# Designing a minibinder against prephenate dehydrogenase

An arginine projects from a helix of the target, prephenate dehydrogenase from Ignavibacteria, at one end of a site that also holds serines, isoleucines and a glutamate. The binder, 73 residues long, meets this site with two helices and the loop between them. Nothing here was measured in a lab: structures and outcomes alike are computed.

Target sequence: MSSVLFGYGRFGRLFVKHFGAELALKVLDKNAAVPAELKVRDYSELREAEYIFFAVPISGLEPLLMEIQQYISGSAVLADVCSVKEYPLEVMKKYFPRNEIIGTHPLFGPDSTADGLAGRQMVMTPSAQTPAYIQLSSIFRSAGLEIITMTAEEHDRQMAWTLCLTQFIGRGLGSLPLPRNSIGTRGYFDLLDIVTRSNADTMQLYIDMNKYNRFAGEMRESVIKGLADIHKQL

Starting binder: MDRFPDDDPDLNEFAREFFREAEAIRREHPGAPRDVLKTAFAVLYLRLARKHGSSRRRNFAVFIRYMRWLARQ

Computed backbone of the complex, before any changes:
Amino acid sequence: MSSVLFGYGRFGRLFVKHFGAELALKVLDKNAAVPAELKVRDYSELREAEYIFFAVPISGLEPLLMEIQQYISGSAVLADVCSVKEYPLEVMKKYFPRNEIIGTHPLFGPDSTADGLAGRQMVMTPSAQTPAYIQLSSIFRSAGLEIITMTAEEHDRQMAWTLCLTQFIGRGLGSLPLPRNSIGTRGYFDLLDIVTRSNADTMQLYIDMNKYNRFAGEMRESVIKGLADIHKQL
Amino acid sequence: MDRFPDDDPDLNEFAREFFREAEAIRREHPGAPRDVLKTAFAVLYLRLARKHGSSRRRNFAVFIRYMRWLARQ
């Protein structure tokens, strides 16, 4: 019995490193070189996959699902690793309405896991407590992850006001000539840390999170209004 | 909830991992239906049997021992 991972980028390599053996992963990537022992030779091998994971950019997810639709068994469990949950679940359900779909969001990446996964968080958005969900959560927990279960809507609402907010502020502040060799408070240096961490991600990742999270626009408008209101009082 | 007694010094790696993971599943999914849990433990057995490559007969006996204990809870 085998599982398949689409995407062998930075996160895909991390996923294989930690879960490749437990999930018996084979890998498919159109652009990156995949080691021969991991490689899926063609789409016909997808028919026997127990789990199929999507570690592709969110903008590439729907085209991929269209391309592979005819090769996926109705018994396969589909999972993504996107930083947004409503949209990936929606498109996977559109193309695979009879398959079990489990949303995941690893709250970690290659830059933050040099020492392993212990204490890092994984959000999971199952539709029900199924045997597949229990198995995946067990595998992830065995790697030291804390599993946080919620709905896709709740995930995206919270992420809009946490990750998206932090990136919005950090990207906005990053456009300003902030002093670095001056006196400052702990609060100021904390803001500089936010700017640094926010700019470590690509602009494309930032744009994609905001494009596909339907709560992000409301968050940005609320922040702008709050700042404008305070400005007017001064 | 009573813990499975796993203090047998002769347990192989399969048995130690199976009991640990099965007990973790019960703890983390207290509301899961009984038939869902039984299926999840069968899936766990199959995954760990593949992983460890130990004797199929011994591994199945470990699985059955746990399932019999669970039935008495």

Each mutant is made from, and compared with, the reference: the best design so far, initially the starting binder. All changes are in the binder.

## The charged and polar contacts

Is the Glu21Asp and Lys51Phe mutant predicted to bind better than the reference, worse, or the same?

Result: Far worse. In the reference, Glu21 on helix 1 hydrogen-bonds to target Ser138 and Ser142, while Lys51 on helix 2 packs against target Glu22 and forms a salt bridge with it. Aspartate has less reach and phenylalanine no charge, so either could be responsible. The mutant has no reliable placement on the target.

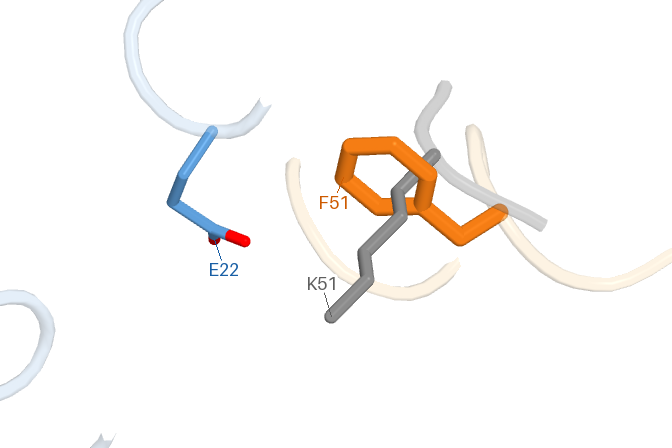
Lys51Phe beside target Glu22, with the old side chain gray, the new one orange and the target's residues blue. Throughout, dashed lines are the polar contacts of just the one model drawn; some don't hold up in repeat predictions, and the text doesn't count them.

Is Glu28Arg with Arg47Tyr expected to harm or help the complex?

Result: Very harmful. Glu28 on helix 1 packs and pairs with target Arg141; Arg47 on helix 2 pairs with target Glu22 and rests on Ile139. Neither replacement can keep its salt bridge, and the model finds no convincing arrangement.

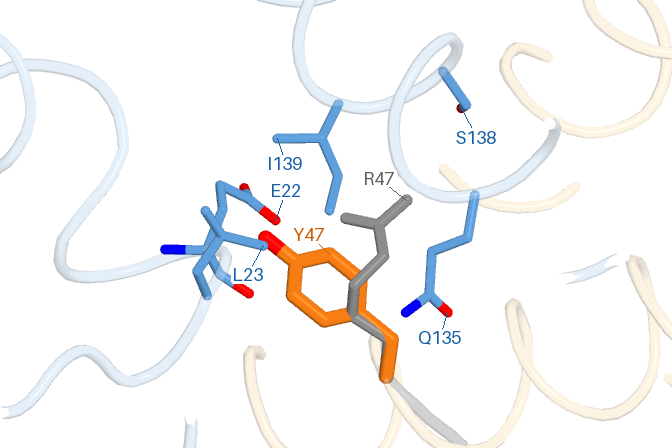
Arg47Tyr, overlaid on the reference pose, with target Glu22, Leu23, Gln135, Ser138 and Ile139.

Does Glu28Lys enhance, reduce or preserve predicted affinity?

Result: It reduces it sharply. The binder's position becomes uncertain. Lysine replaces the acid paired with target Arg141, probably turning attraction into repulsion.

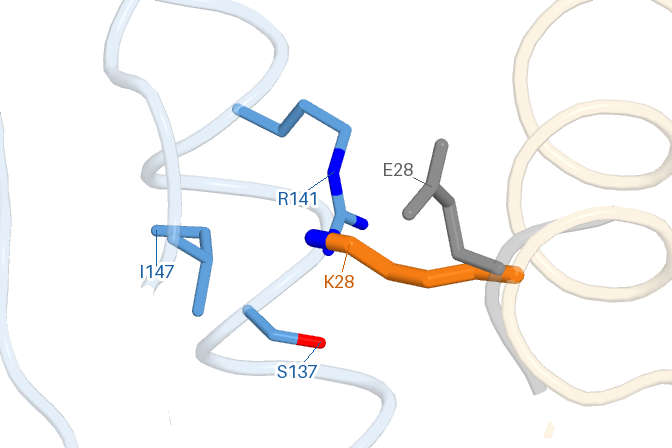
Glu28Lys, overlaid on the reference pose, with target Ser137, Arg141 and Ile147.

Is predicted binding better, worse or the same with Arg47Tyr alone?

Result: Far worse. No dependable pose emerges. Tyrosine might still pack on target Ile139, but it cannot supply a positive charge to Glu22, which is the likely problem.

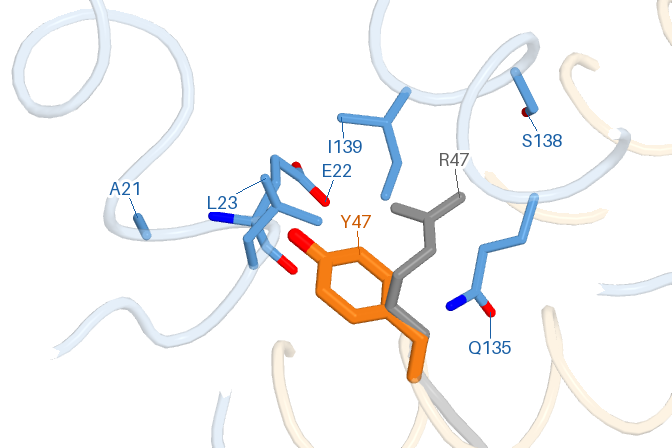
Arg47Tyr, overlaid on the reference pose, with target Ala21, Glu22, Leu23, Gln135, Ser138 and Ile139.

Is Lys51Arg harmful or helpful to the modelled complex?

Result: Neither; roughly neutral. Arginine keeps the salt bridge to target Glu22, though lysine's packing there is lost, as is binder Glu21's hydrogen bond to target Ser138. The charge seems to matter more than the group carrying it. Lys51 stays.

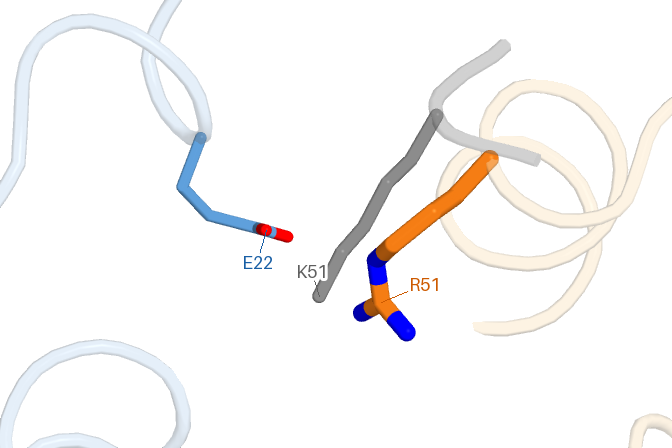
Lys51Arg beside target Glu22.

How would you categorise the predicted effect of His29Tyr, Arg47Thr and Lys51Asn on affinity?

Result: Strongly affinity-reducing. His29, in the binder's loop, hydrogen-bonds to target Gln129 and Ser137 and packs on Tyr133 and Ile134. The mutant puts a larger ring there, removes both salt bridges to target Glu22, and cannot be placed with confidence. The lost charges are plausible causes, but no change is isolated.

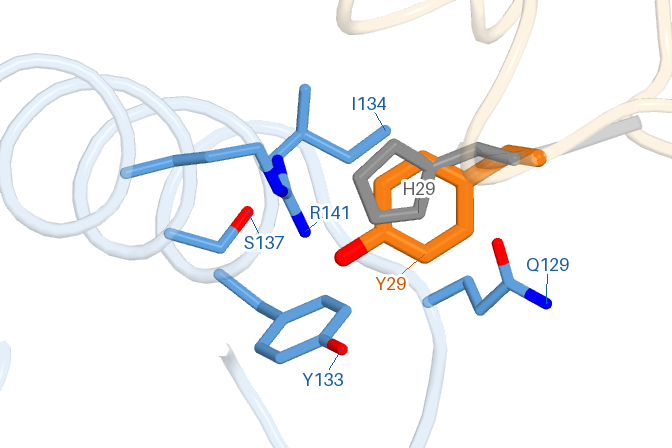
His29Tyr, overlaid on the reference pose, with target Gln129, Tyr133, Ile134, Ser137 and Arg141.

## Helix 1, the loop and nearby helix 2 positions

Should the Glu21Asn mutant bind better, worse or the same, according to the prediction?

Result: About the same. The shorter, neutral asparagine keeps the hydrogen bond to target Ser142 and gives up the one to Ser138. Apparently neither the charge nor the second bond is essential. Glu21 stays.

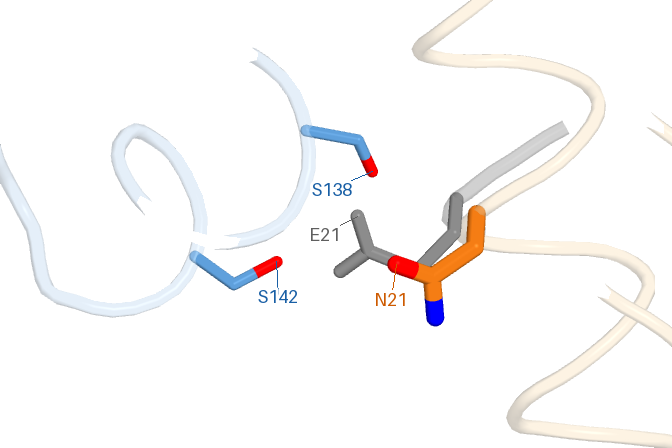
Glu21Asn with target Ser138 and Ser142.

Does His29Asn with Asp35Glu harm or help the computed complex?

Result: Neither, to any clear degree. Of histidine's contacts, Asn29 retains only the packing on target Ile134. Position 35, on helix 2, has no lasting target contact with either acid. The loop's hydrogen bonds look dispensable, and the reference is unchanged.

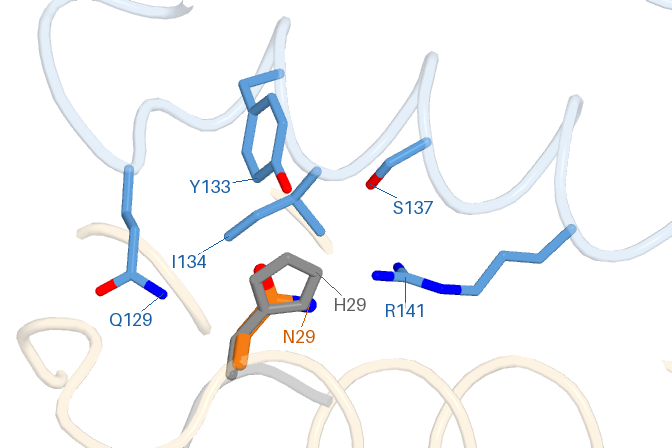
His29Asn with target Gln129, Tyr133, Ile134, Ser137 and Arg141.

Is Glu28Asp with Leu46Arg predicted to be affinity-enhancing, reducing or neutral?

Result: Affinity-enhancing. Asp28 packs and pairs with target Arg141 just as glutamate does, and position 46 on helix 2 makes no consistent target contact before or after. The contacts do not explain the gain, and neither change can take sole credit. This mutant becomes the reference.

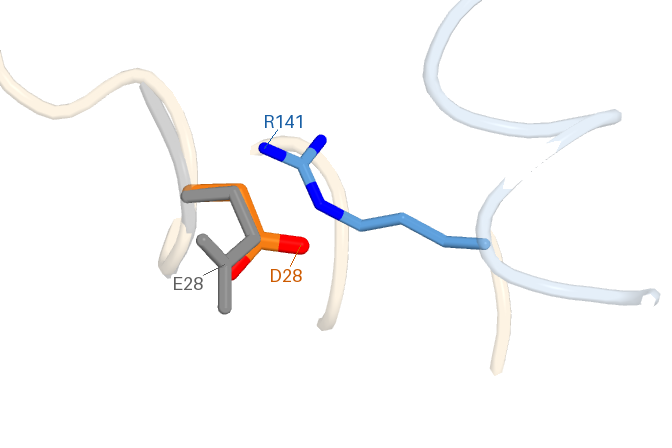
Glu28Asp beside target Arg141.

Is His29Asn alone better, worse or the same for predicted binding?

Result: Much the same. Asn29 keeps the hydrogen bond to target Gln129 and the packing on Ile134, but loses Ser137 and Tyr133. Binder Ala32 gains packing on target Gln129, while Asp28 loses its salt bridge to target Arg141, so that bridge appears not to be indispensable. The reference keeps His29.

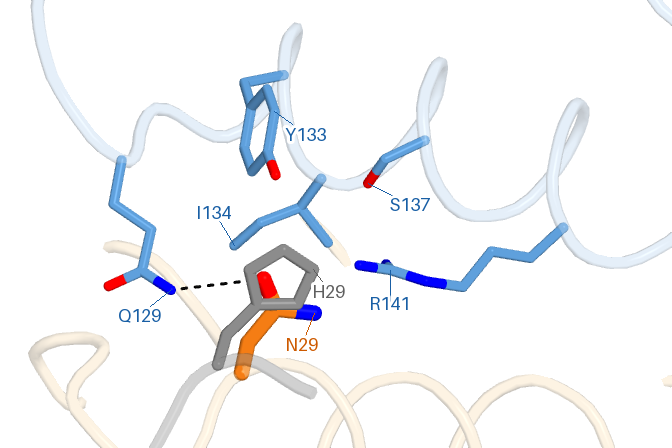
His29Asn with target Gln129, Tyr133, Ile134, Ser137 and Arg141.

## Helix 2 and the flanking loops

Would you expect Lys51Glu to harm or help the modelled complex?

Result: It does great harm. The salt bridge to target Glu22 gives way to two negative charges close together, and binder Glu21 loses its hydrogen bond to target Ser142. Repulsion is the likely cause, consistent with arginine being tolerated here.

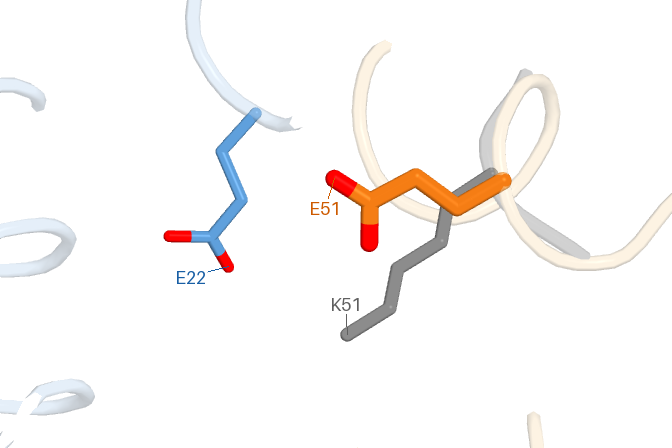
Lys51Glu beside target Glu22.

Which describes Val43Asn in the prediction: affinity-enhancing, reducing or neutral?

Result: Affinity-enhancing. Val43 on helix 2 packs against target Gln135, whereas asparagine only grazes Gln135 and Pro131. Elsewhere, binder His29 gains a hydrogen bond to target Arg141, Arg47 packs on target Met1, and Arg50 hydrogen-bonds to target Glu22's backbone. Binder Glu21 and Ile25 both lose contact with target Ser138. The gain may reflect a small shift of the whole interface. Asn43 is carried forward.

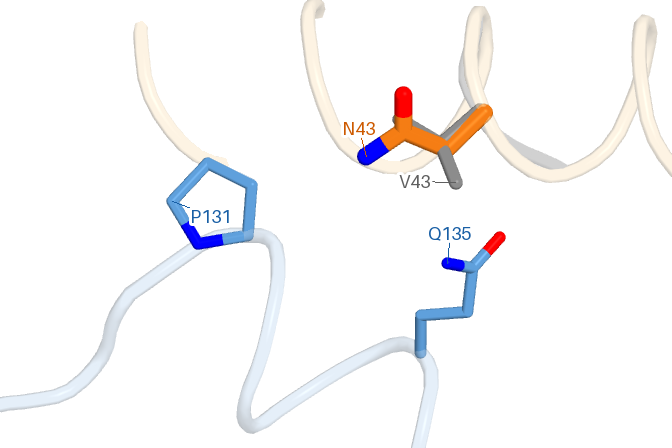
Val43Asn with target Pro131 and Gln135.

Is the Asp28Lys, His29Gly and Pro30Gly mutant predicted to bind better, worse or the same?

Result: Far worse. The model cannot settle on a pose. Lysine replaces the acid facing target Arg141, and glycine removes His29's side chain with its hydrogen bonds and packing. Pro30 has no stable target contact, but two glycines may loosen the loop. Given Glu28Lys, the charge reversal could be enough by itself.

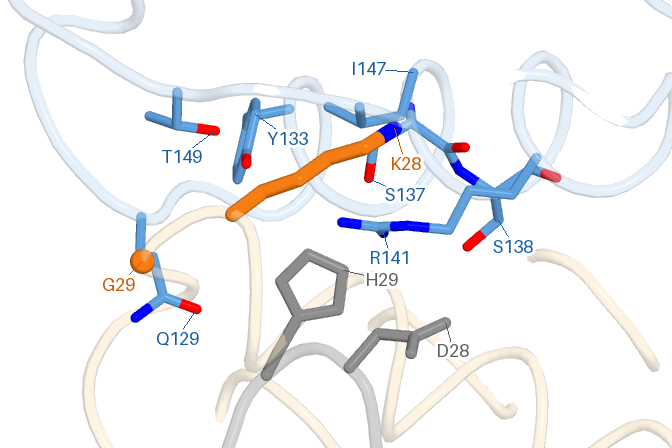
His29Gly and Asp28Lys, overlaid on the reference pose, with target Gln129, Tyr133, Ser137, Ser138, Arg141, Ile147 and Thr149.

Is Val36Thr harmful or helpful in the computed complex?

Result: Roughly neutral. On helix 2, threonine packs against target Thr130 and Pro131 as valine does, although binder Arg47 loses its contact with target Met1. The similar branched shape probably suffices. Val36 stays.

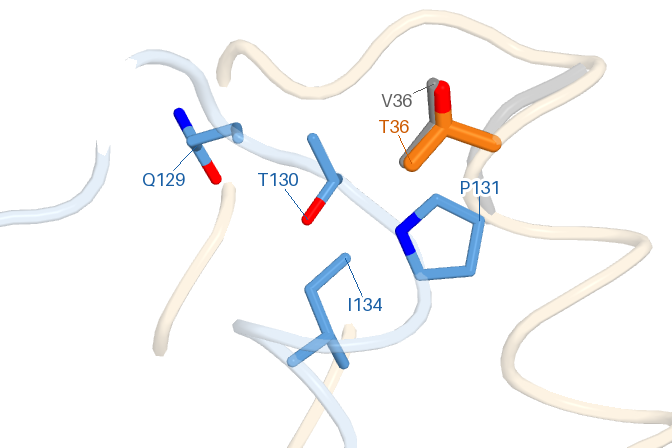
Val36Thr with target Gln129, Thr130, Pro131 and Ile134.

Do His29Asn, Asn43Leu and Ser54Gly together enhance, reduce or preserve predicted affinity?

Result: They enhance it. Leu43 packs on target Pro131 and Gln135, which asparagine only brushes, and binder Ile25 regains target Ser138. Asn29 keeps only the hydrogen bond to target Gln129 and the packing on Ile134. Position 54, in a loop, has no persistent target contact either way. Leucine's fuller packing is a plausible contributor, but it is not tested alone. All three changes are kept.

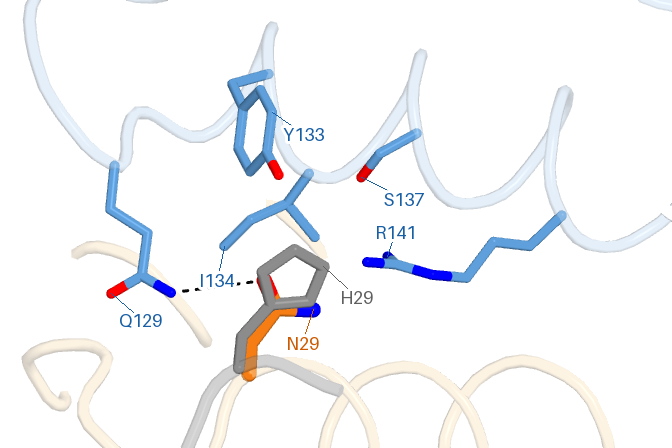
His29Asn with target Gln129, Tyr133, Ile134, Ser137 and Arg141.

## The whole interface

That last mutant is the best overall, with a confidently modelled interface and far better predicted binding than the start. Its net changes are Glu28Asp, His29Asn, Val43Leu, Leu46Arg and Ser54Gly.

Final binder: MDRFPDDDPDLNEFAREFFREAEAIRRDNPGAPRDVLKTAFALLYRRLARKHGGSRRRNFAVFIRYMRWLARQ

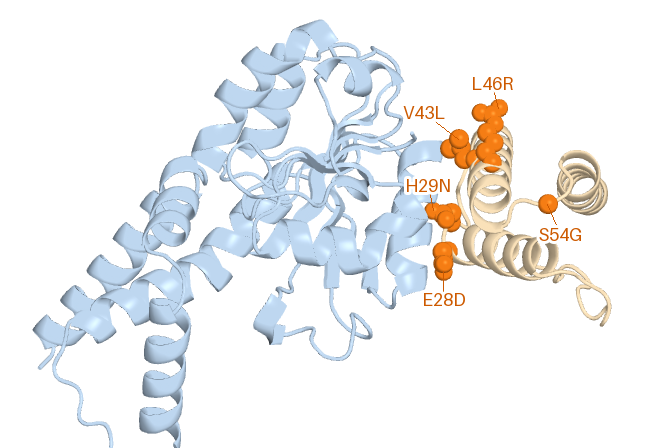
The final complex, with the target pale blue, the binder pale orange and side chains that differ from the start as orange spheres.

The predictions favor positive side chains facing target Glu22: arginine at binder position 47, which also packs on target Ile139, and lysine or arginine at 51. Opposite target Arg141 they favor an acid at 28, although the final Asp28 packs there without a salt bridge.

Between these charges, binder Ile25, Val36, Thr39, Ala40 and Leu43 cover target Thr130, Pro131, Ile134, Gln135 and Ser138. Position 36 accepts valine or threonine. At 43, asparagine is favored over valine, and leucine appears in the best design. Polar positions allow some latitude: glutamate or asparagine at 21 reaches target Ser142, and histidine or asparagine at 29 rests on target Ile134.

The predictions argue most clearly against a positive charge at 28, an acid at 51, and trading Arg47 for a neutral residue such as tyrosine.